Student: The target is bacterial methylated-DNA--protein-cysteine methyltransferase.

Target sequence: MIHYRTIDSPIGPLTLAGHGSVLTNLRMLEQTYEPSRTHWTPDPGAFSGAVDQLNAYFAGELTEFDVELDLRGTDFQQRVWKALLTIPYGETRSYGEIADQIGAPGAARAVGLANGHNPIAIIVPCHRVIGASGKLTGYGGGINRKRALLELEKSRAPADLTLFD

Starting binder: MKEEFLRRVEKAKSKFSEEDYQRAVAIIEKYGDLEMGYKWFRALFRASRYPKVFLQKAEIVAKLLQ

Backbone model:
Amino acid sequence: MIHYRTIDSPIGPLTLAGHGSVLTNLRMLEQTYEPSRTHWTPDPGAFSGAVDQLNAYFAGELTEFDVELDLRGTDFQQRVWKALLTIPYGETRSYGEIADQIGAPGAARAVGLANGHNPIAIIVPCHRVIGASGKLTGYGGGINRKRALLELEKSRAPADLTLFD
Amino acid sequence: MKEEFLRRVEKAKSKFSEEDYQRAVAIIEKYGDLEMGYKWFRALFRASRYPKVFLQKAEIVAKLLQ
């Protein structure tokens, strides 16, 4: 059973969906590639852990999410989305860099398409992928939201310390 | 290649539960020298802030390499 919950955020309403505490979707208002919600059941108490983390993220207090994800897509889509998870907070990568990382050099355009089909916005950070020139090309939730997320992350890009420093 | 990854996990051992540490080591031992695995793990070592999240992402990568 897929439960969903909508919360407010600085970039507008966000809808979380999934089963138990596992997310299958995180969507912005008027985002492209809207899924069918026919079997989604409202549950305003769902995903409290993920909601707390999203609130902390927008407050600039969280740089890495600890949320269980169920990414549903083609093998190529999943390779792209998993590579996105490796882009550090406050950093960006080009579509070509992602294509190289997943072993598909020359597939930047296909990476862009898969990036746009990301089912779990923000937590799977498709906003961190930009054009090779630095241009903010396309974003399912609109370029203004992409810019806002990137600016938030740059203003709070934290210390040099990682788990393995 | 994987030796450096293992050294880094060992240095952070006290930040993991014993069970999670052993699982992280096992994943790196099995996949850390594969060319595709090396690229993915290098990125995870650079990006991770929390032991539990690192292990979650490493498990995902391991499944993709299967």

Tutor: Every structure and binding verdict here comes from computation rather than experiment.

Student: What does the binder mutation L44M do?

Tutor: Predicted binding is reduced. Leu44, in binder helix 3, rests against target Thr86. With methionine, the binder cannot be placed reliably, so a poorer fit for the longer side chain is only a guess. The starting design remains the template, meaning the best so far.

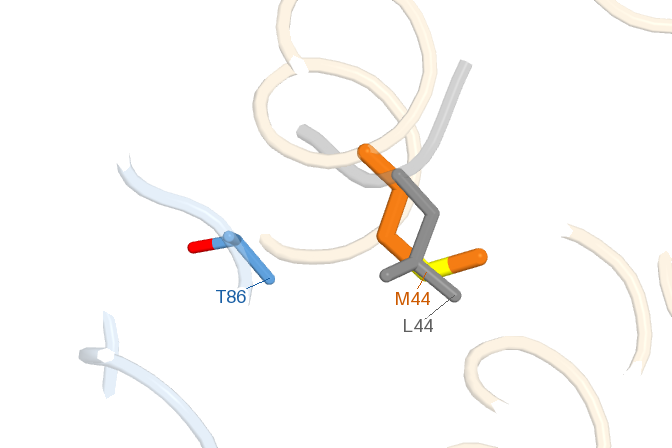
L44M beside target Thr86, with the old side chain gray, the new one orange and target residues blue. These views use one predicted model apiece and draw its polar contacts as dashes; some don't hold up in repeat predictions, and the text doesn't count them.

Student: What about Y50K?

Tutor: It is predicted to boost binding greatly. In the loop before binder helix 4, Tyr50 lies against target Glu64 and hydrogen-bonds to it through the backbone. Lysine keeps that bond and adds a salt bridge to target Asp66. Positive charge probably suits this acidic patch, although binder Lys57 loses its bridge to Glu64. This variant becomes the template.

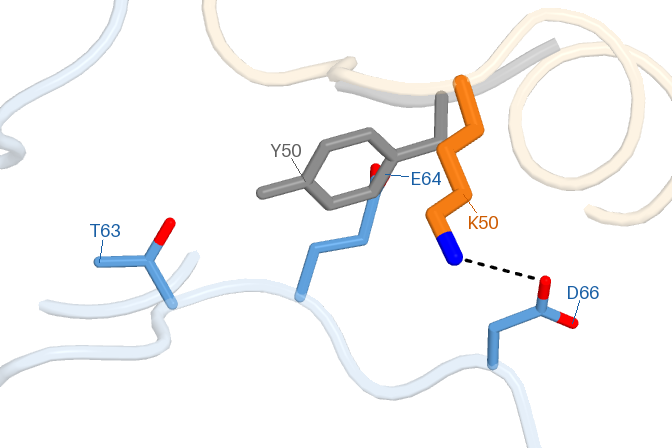
Y50K with target Thr63, Glu64 and Asp66.

Student: And A47K/K50R/I60V?

Tutor: That variant is far inferior by the score. In the template, binder Ala47 touches target Pro88, Lys50 pairs with target Asp66, and Ile60 covers target Lys82, Leu85 and Thr86. Lysine might crowd the proline, or valine leave a gap, but no dependable complex emerges and the mutations cannot be separated.

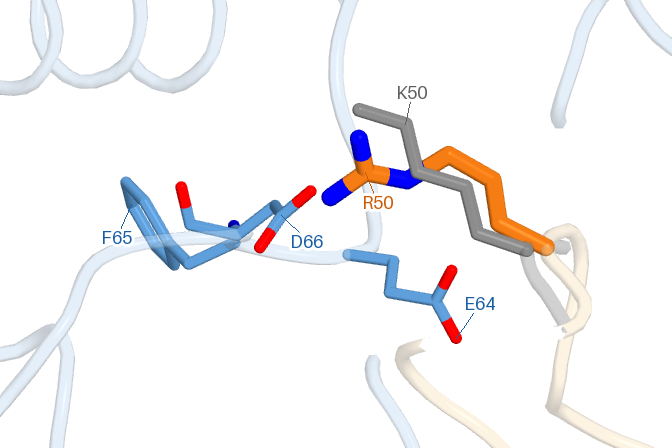
K50R overlaid on the template's pose, with target Glu64, Phe65 and Asp66.

Student: How does S48I fare?

Tutor: It is computed to be strongly unfavorable. The binder's loop residue Ser48 sits against target Leu163, their backbones hydrogen-bonded. Such a close approach may leave no room for branched isoleucine, though the variant's placement is too uncertain to show this.

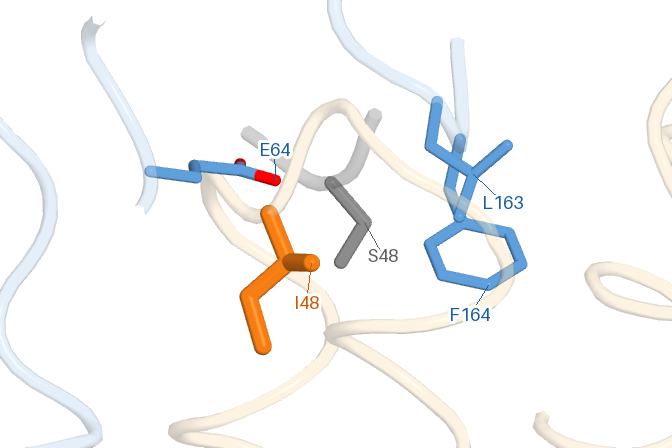
S48I with target Glu64, Leu163 and Phe164.

Student: What happens with K63E?

Tutor: Predicted binding is greatly improved, and the mutation joins the template. Lys63, in binder helix 4, only grazes target Arg79, whereas glutamate lies against target Lys82 and forms a salt bridge with it. Negative charge plausibly suits this basic helix. Elsewhere, binder Trp40 gains a hydrogen bond to target Thr86, while binder Lys15 lets go of target Leu163.

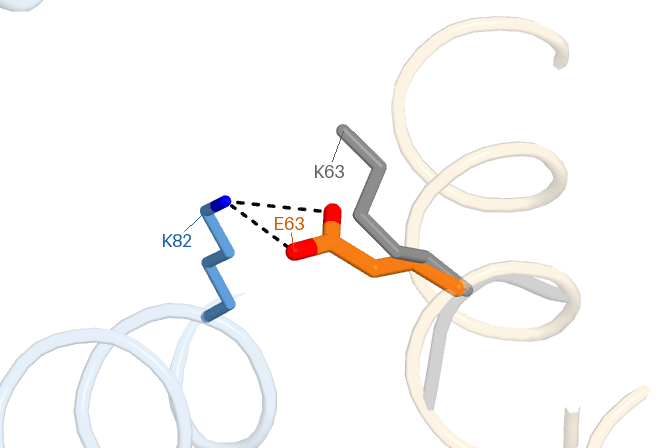
K63E with target Lys82.

Student: What about A43V/S48L/K57E?

Tutor: Together they are predicted to diminish binding sharply. In this template, binder Ala43 meets target Pro88, Ser48 skims the target's C-terminal tail, and Lys57 again pairs with target Glu64. Added bulk or repulsion between glutamates could be responsible, but there is no reliable structure to decide.

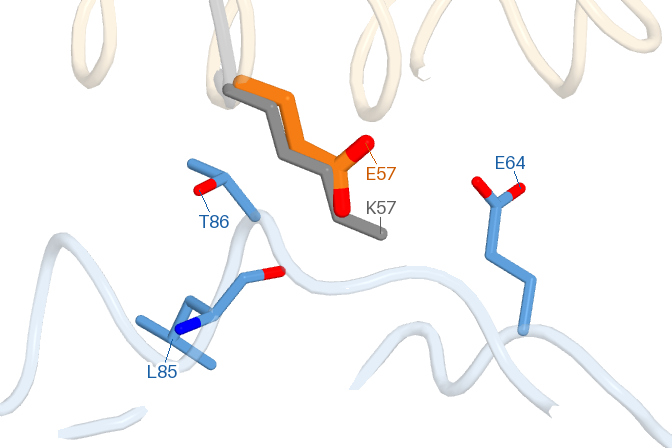
K57E overlaid on the template's pose, with target Glu64, Leu85 and Thr86.

Student: And F45I/V53H/K57H?

Tutor: Predicted binding is greatly reduced. The binder shifts, and its residue 45 trades target Leu161 and Leu163 for Phe164. His53 hydrogen-bonds to target Glu64 but lacks valine's contact with Asp66, while His57 moves from target Glu64 to Leu85 and Thr86. Binder Lys50 also loses its salt bridge, so weaker charge pairing may contribute.

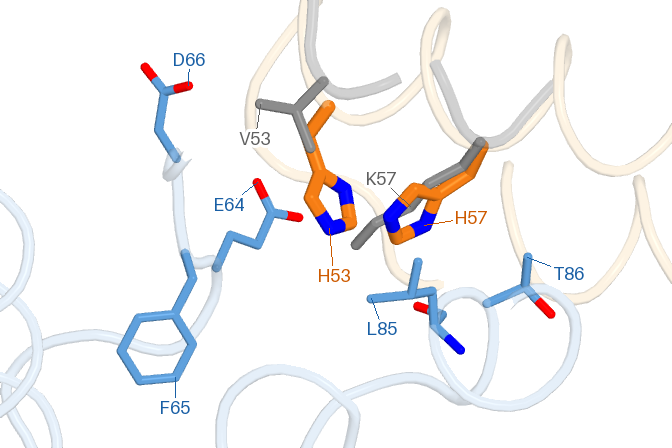
V53H and K57H with target Glu64, Phe65, Asp66, Leu85 and Thr86.

Student: How does R42F/A43I/F45M compare?

Tutor: By the score, it is far inferior. All three sit in binder helix 3. Arg42's salt bridge to target Asp160 disappears, and phenylalanine finds no lasting partner. Ile43 still meets target Pro88, while Met45 keeps target Leu163 but loses Leu161. Binder Trp40's hydrogen bond goes too. The lost polar contacts may matter, but no mutation is isolated.

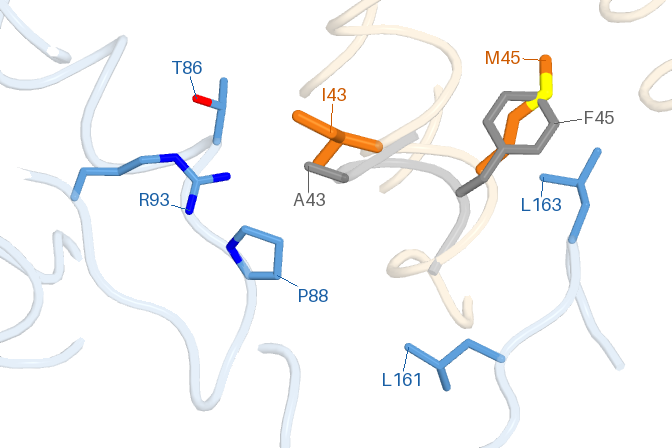
F45M and A43I with target Thr86, Pro88, Arg93, Leu161 and Leu163.

Student: What about F5L/R8K/F45M?

Tutor: This variant is superior by the score and becomes the template. In binder helix 1, Leu5 gives up phenylalanine's contact with target Leu161. Arg8 bonded to the target's Thr162 and Leu163 backbone and paired with Asp165, whereas Lys8 merely brushes the tail. Met45 now lies against target Phe164, and binder Lys15 and Phe16 engage target Leu163. The tail may sit better this way, but with so much lost, the contacts don't clearly explain the gain.

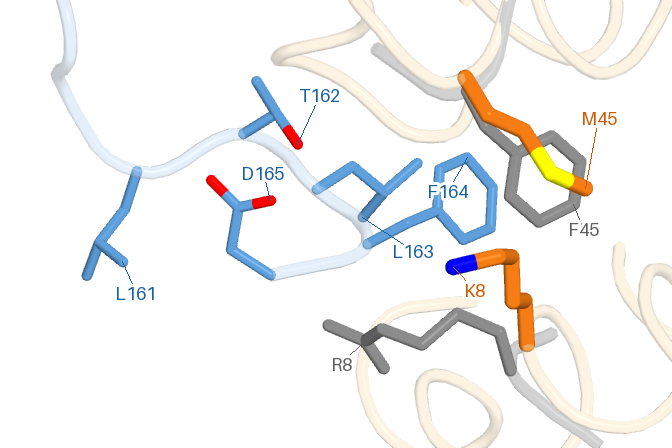
F45M and R8K with target Leu161 through Asp165.

Student: And S48A/R49Y/L64Q?

Tutor: The combination is computed to be highly unfavorable. Binder Ala48 preserves serine's contacts. Tyr49 spreads over the tail but loses arginine's hydrogen bond to the backbone of target Leu161, and Gln64 reaches target Gln101. Binder Trp40 leaves target Thr86, and Phe54 leaves target Leu163. Those losses may outweigh the new contacts.

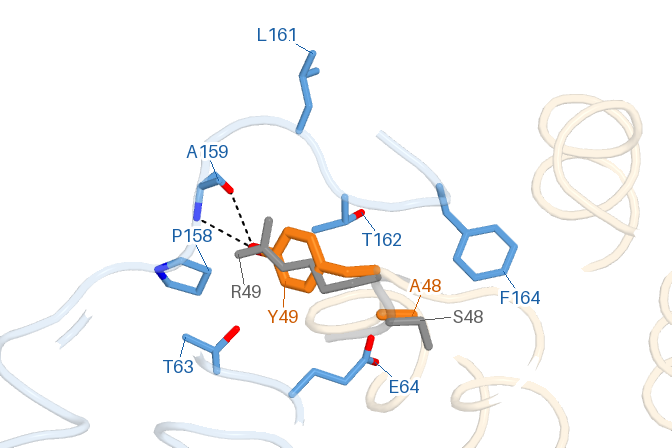
R49Y and S48A with target residues including Glu64, Pro158, Leu161, Thr162 and Phe164.

Student: What does F54L do?

Tutor: It is predicted to diminish binding greatly. Phe54, in binder helix 4, nestles against target Leu163 and Phe164. Leucine touches both too, but may fill the space less well than an aromatic ring. The effects spread, with binder Phe16 losing target Leu163 and binder Trp40 losing target Thr86.

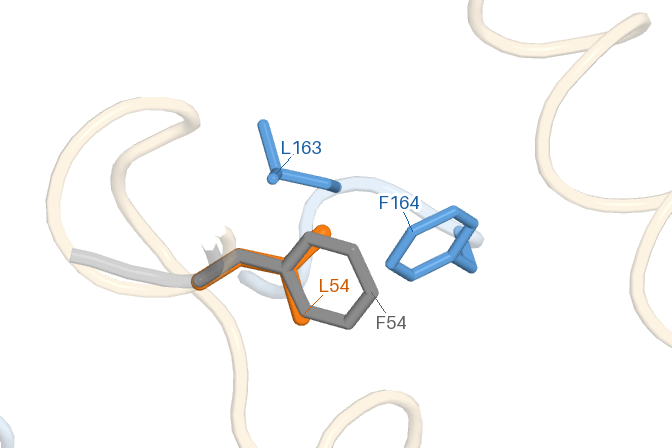
F54L with target Leu163 and Phe164.

Student: What about K15F/V53N/F54L?

Tutor: Predicted binding is sharply reduced. Binder Phe15 still touches target Leu163 but cannot supply lysine's hydrogen bond to its backbone. Asn53 bonds to target Glu64 while leaving Asp66, and Leu54 retains only target Phe164. Since F54L is unfavorable alone, it may account for much of this.

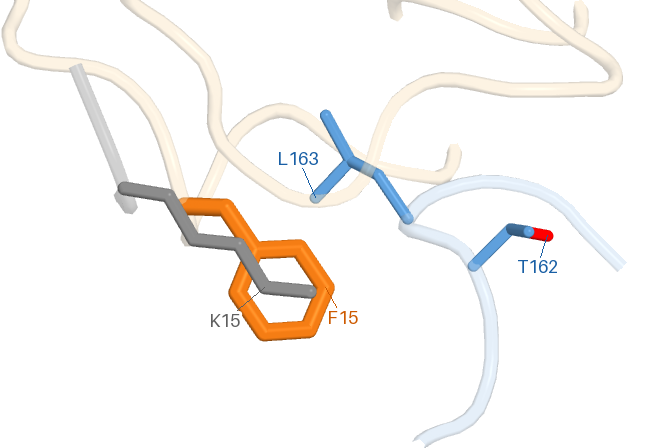
K15F with target Thr162 and Leu163.

Student: And V53M?

Tutor: It is inferior by the score. Val53, early in binder helix 4, touches target Glu64 and Asp66, while methionine keeps only Asp66. Binder Ser48 and Arg49 also lose packing, although Lys57 regains its salt bridge. Compact valine may let the neighboring loop settle closer.

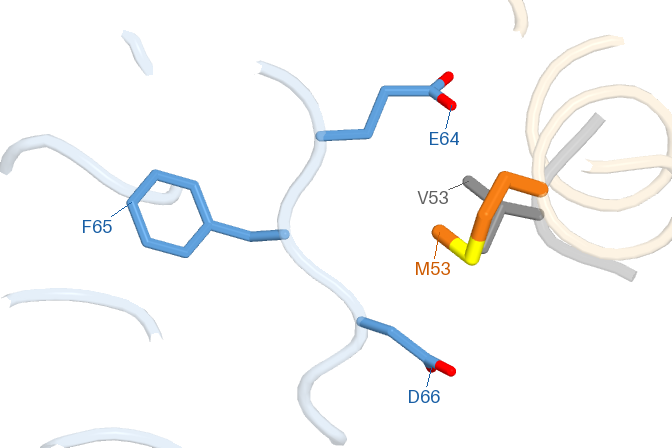
V53M with target Glu64, Phe65 and Asp66.

Student: How does W40L/K50V/V53R fare?

Tutor: It is computed to be very unfavorable, with no trustworthy arrangement of the complex. Leucine cannot make binder Trp40's hydrogen bond to target Thr86, valine cannot make Lys50's bridge to target Asp66, and arginine is much larger than binder Val53. Any of these could contribute.

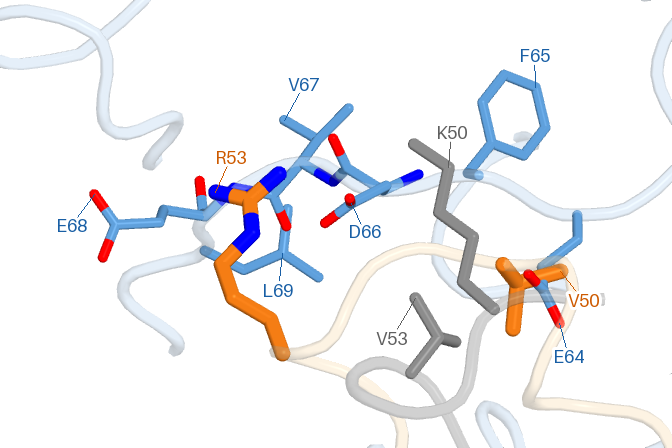
K50V and V53R overlaid on the template's pose, with target Glu64 through Leu69.

Student: What happens with M45W?

Tutor: Predicted binding is greatly reduced. Tryptophan meets target Phe164 as methionine does, but binder Ser48 loses that residue, Ala43 loses target Pro88, and Trp40 loses its bond to target Thr86. The large ring may push helix 3 out of position.

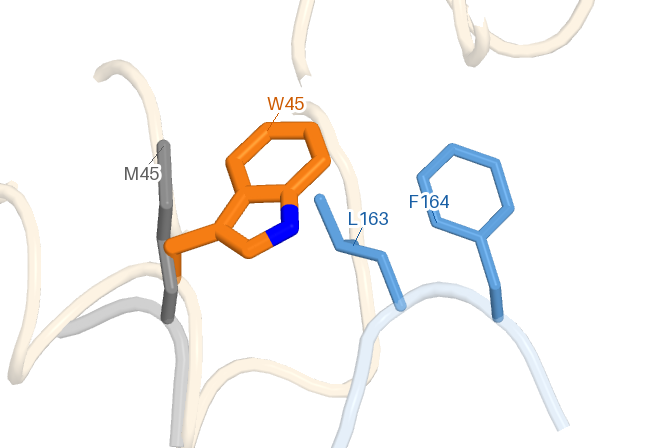
M45W with target Leu163 and Phe164.

Student: And V9W/M36H/L64M?

Tutor: That variant is far inferior by the score. Binder Trp9 gains packing against target Phe164, but His36 abandons methionine's contacts with target Asp100 and Gln101. Met64 leaves target Arg79 for Lys82 and Gln101, and binder Trp40 comes off target Thr86. Extra contact with the tail apparently cannot offset these losses.

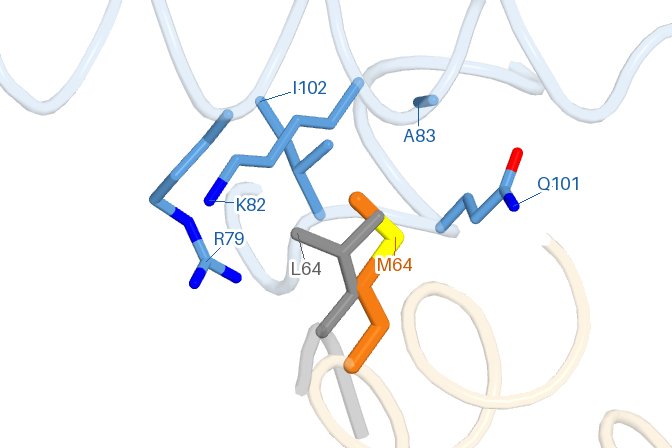
L64M with target Arg79, Lys82, Ala83, Gln101 and Ile102.

Student: What about A12Q/R49Y/E63F?

Tutor: It is predicted to diminish binding. Binder Gln12 reaches target Leu163 as well as Phe164, but Tyr49 loses the hydrogen bonds to target Glu64 and Leu161. Phe63 still touches target Lys82 but cannot form a salt bridge. The lost polar interactions are a plausible cause, though no single mutation can be blamed.

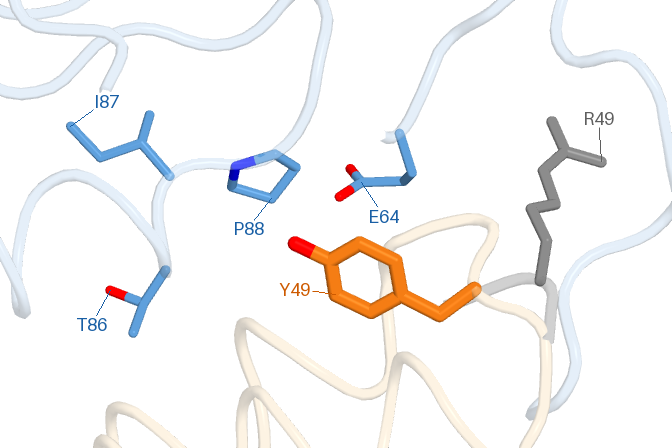
R49Y with target Glu64, Thr86, Ile87 and Pro88, the template overlaid on the variant's pose.

Student: Which design is best overall?

Tutor: The one carrying F5L/R8K/F45M/Y50K/K63E. Its interface is confidently modelled, and its predicted binding is greatly improved over the start.

Final binder: MKEELLRKVEKAKSKFSEEDYQRAVAIIEKYGDLEMGYKWFRALMRASRKPKVFLQKAEIVAELLQ

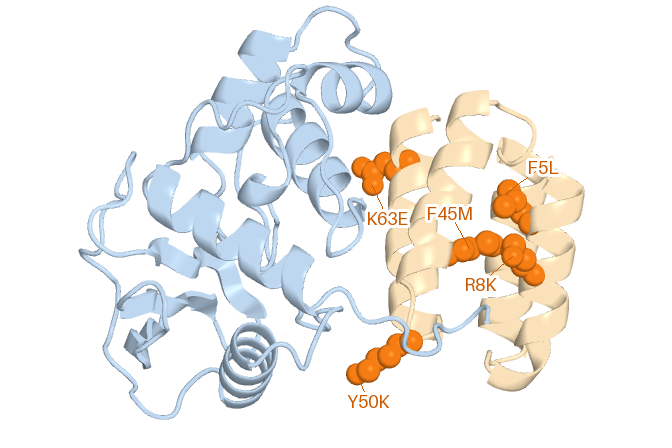
The final complex, with the target pale blue, the binder pale orange and side chains that differ from the start as orange spheres.

Student: So what does this target want from a binder?

Tutor: The predictions favor complementary charges at two sites, each supported by a single mutation. Binder position 50 favors lysine, facing the target's acidic Glu64 and Asp66, and position 63 favors glutamate, facing target Lys82.

They also favor a fitted, mostly hydrophobic cradle for target Leu163 and Phe164. The binder supplies aromatic Phe54 alongside Phe16 and Met45, with Lys15 and small Ser48 bonding to the tail's backbone. Compact Val53 suits the approach to the acidic patch. Binder Trp40's hydrogen bond to target Thr86 looks worth preserving, since it vanishes in several strongly unfavorable variants, though that evidence is indirect.

The predictions argue against bulky residues at binder position 48, tryptophan at 45, leucine at 54, and methionine in place of Leu44 or Val53. New contacts seem to be of little use when they unseat the surrounding interface.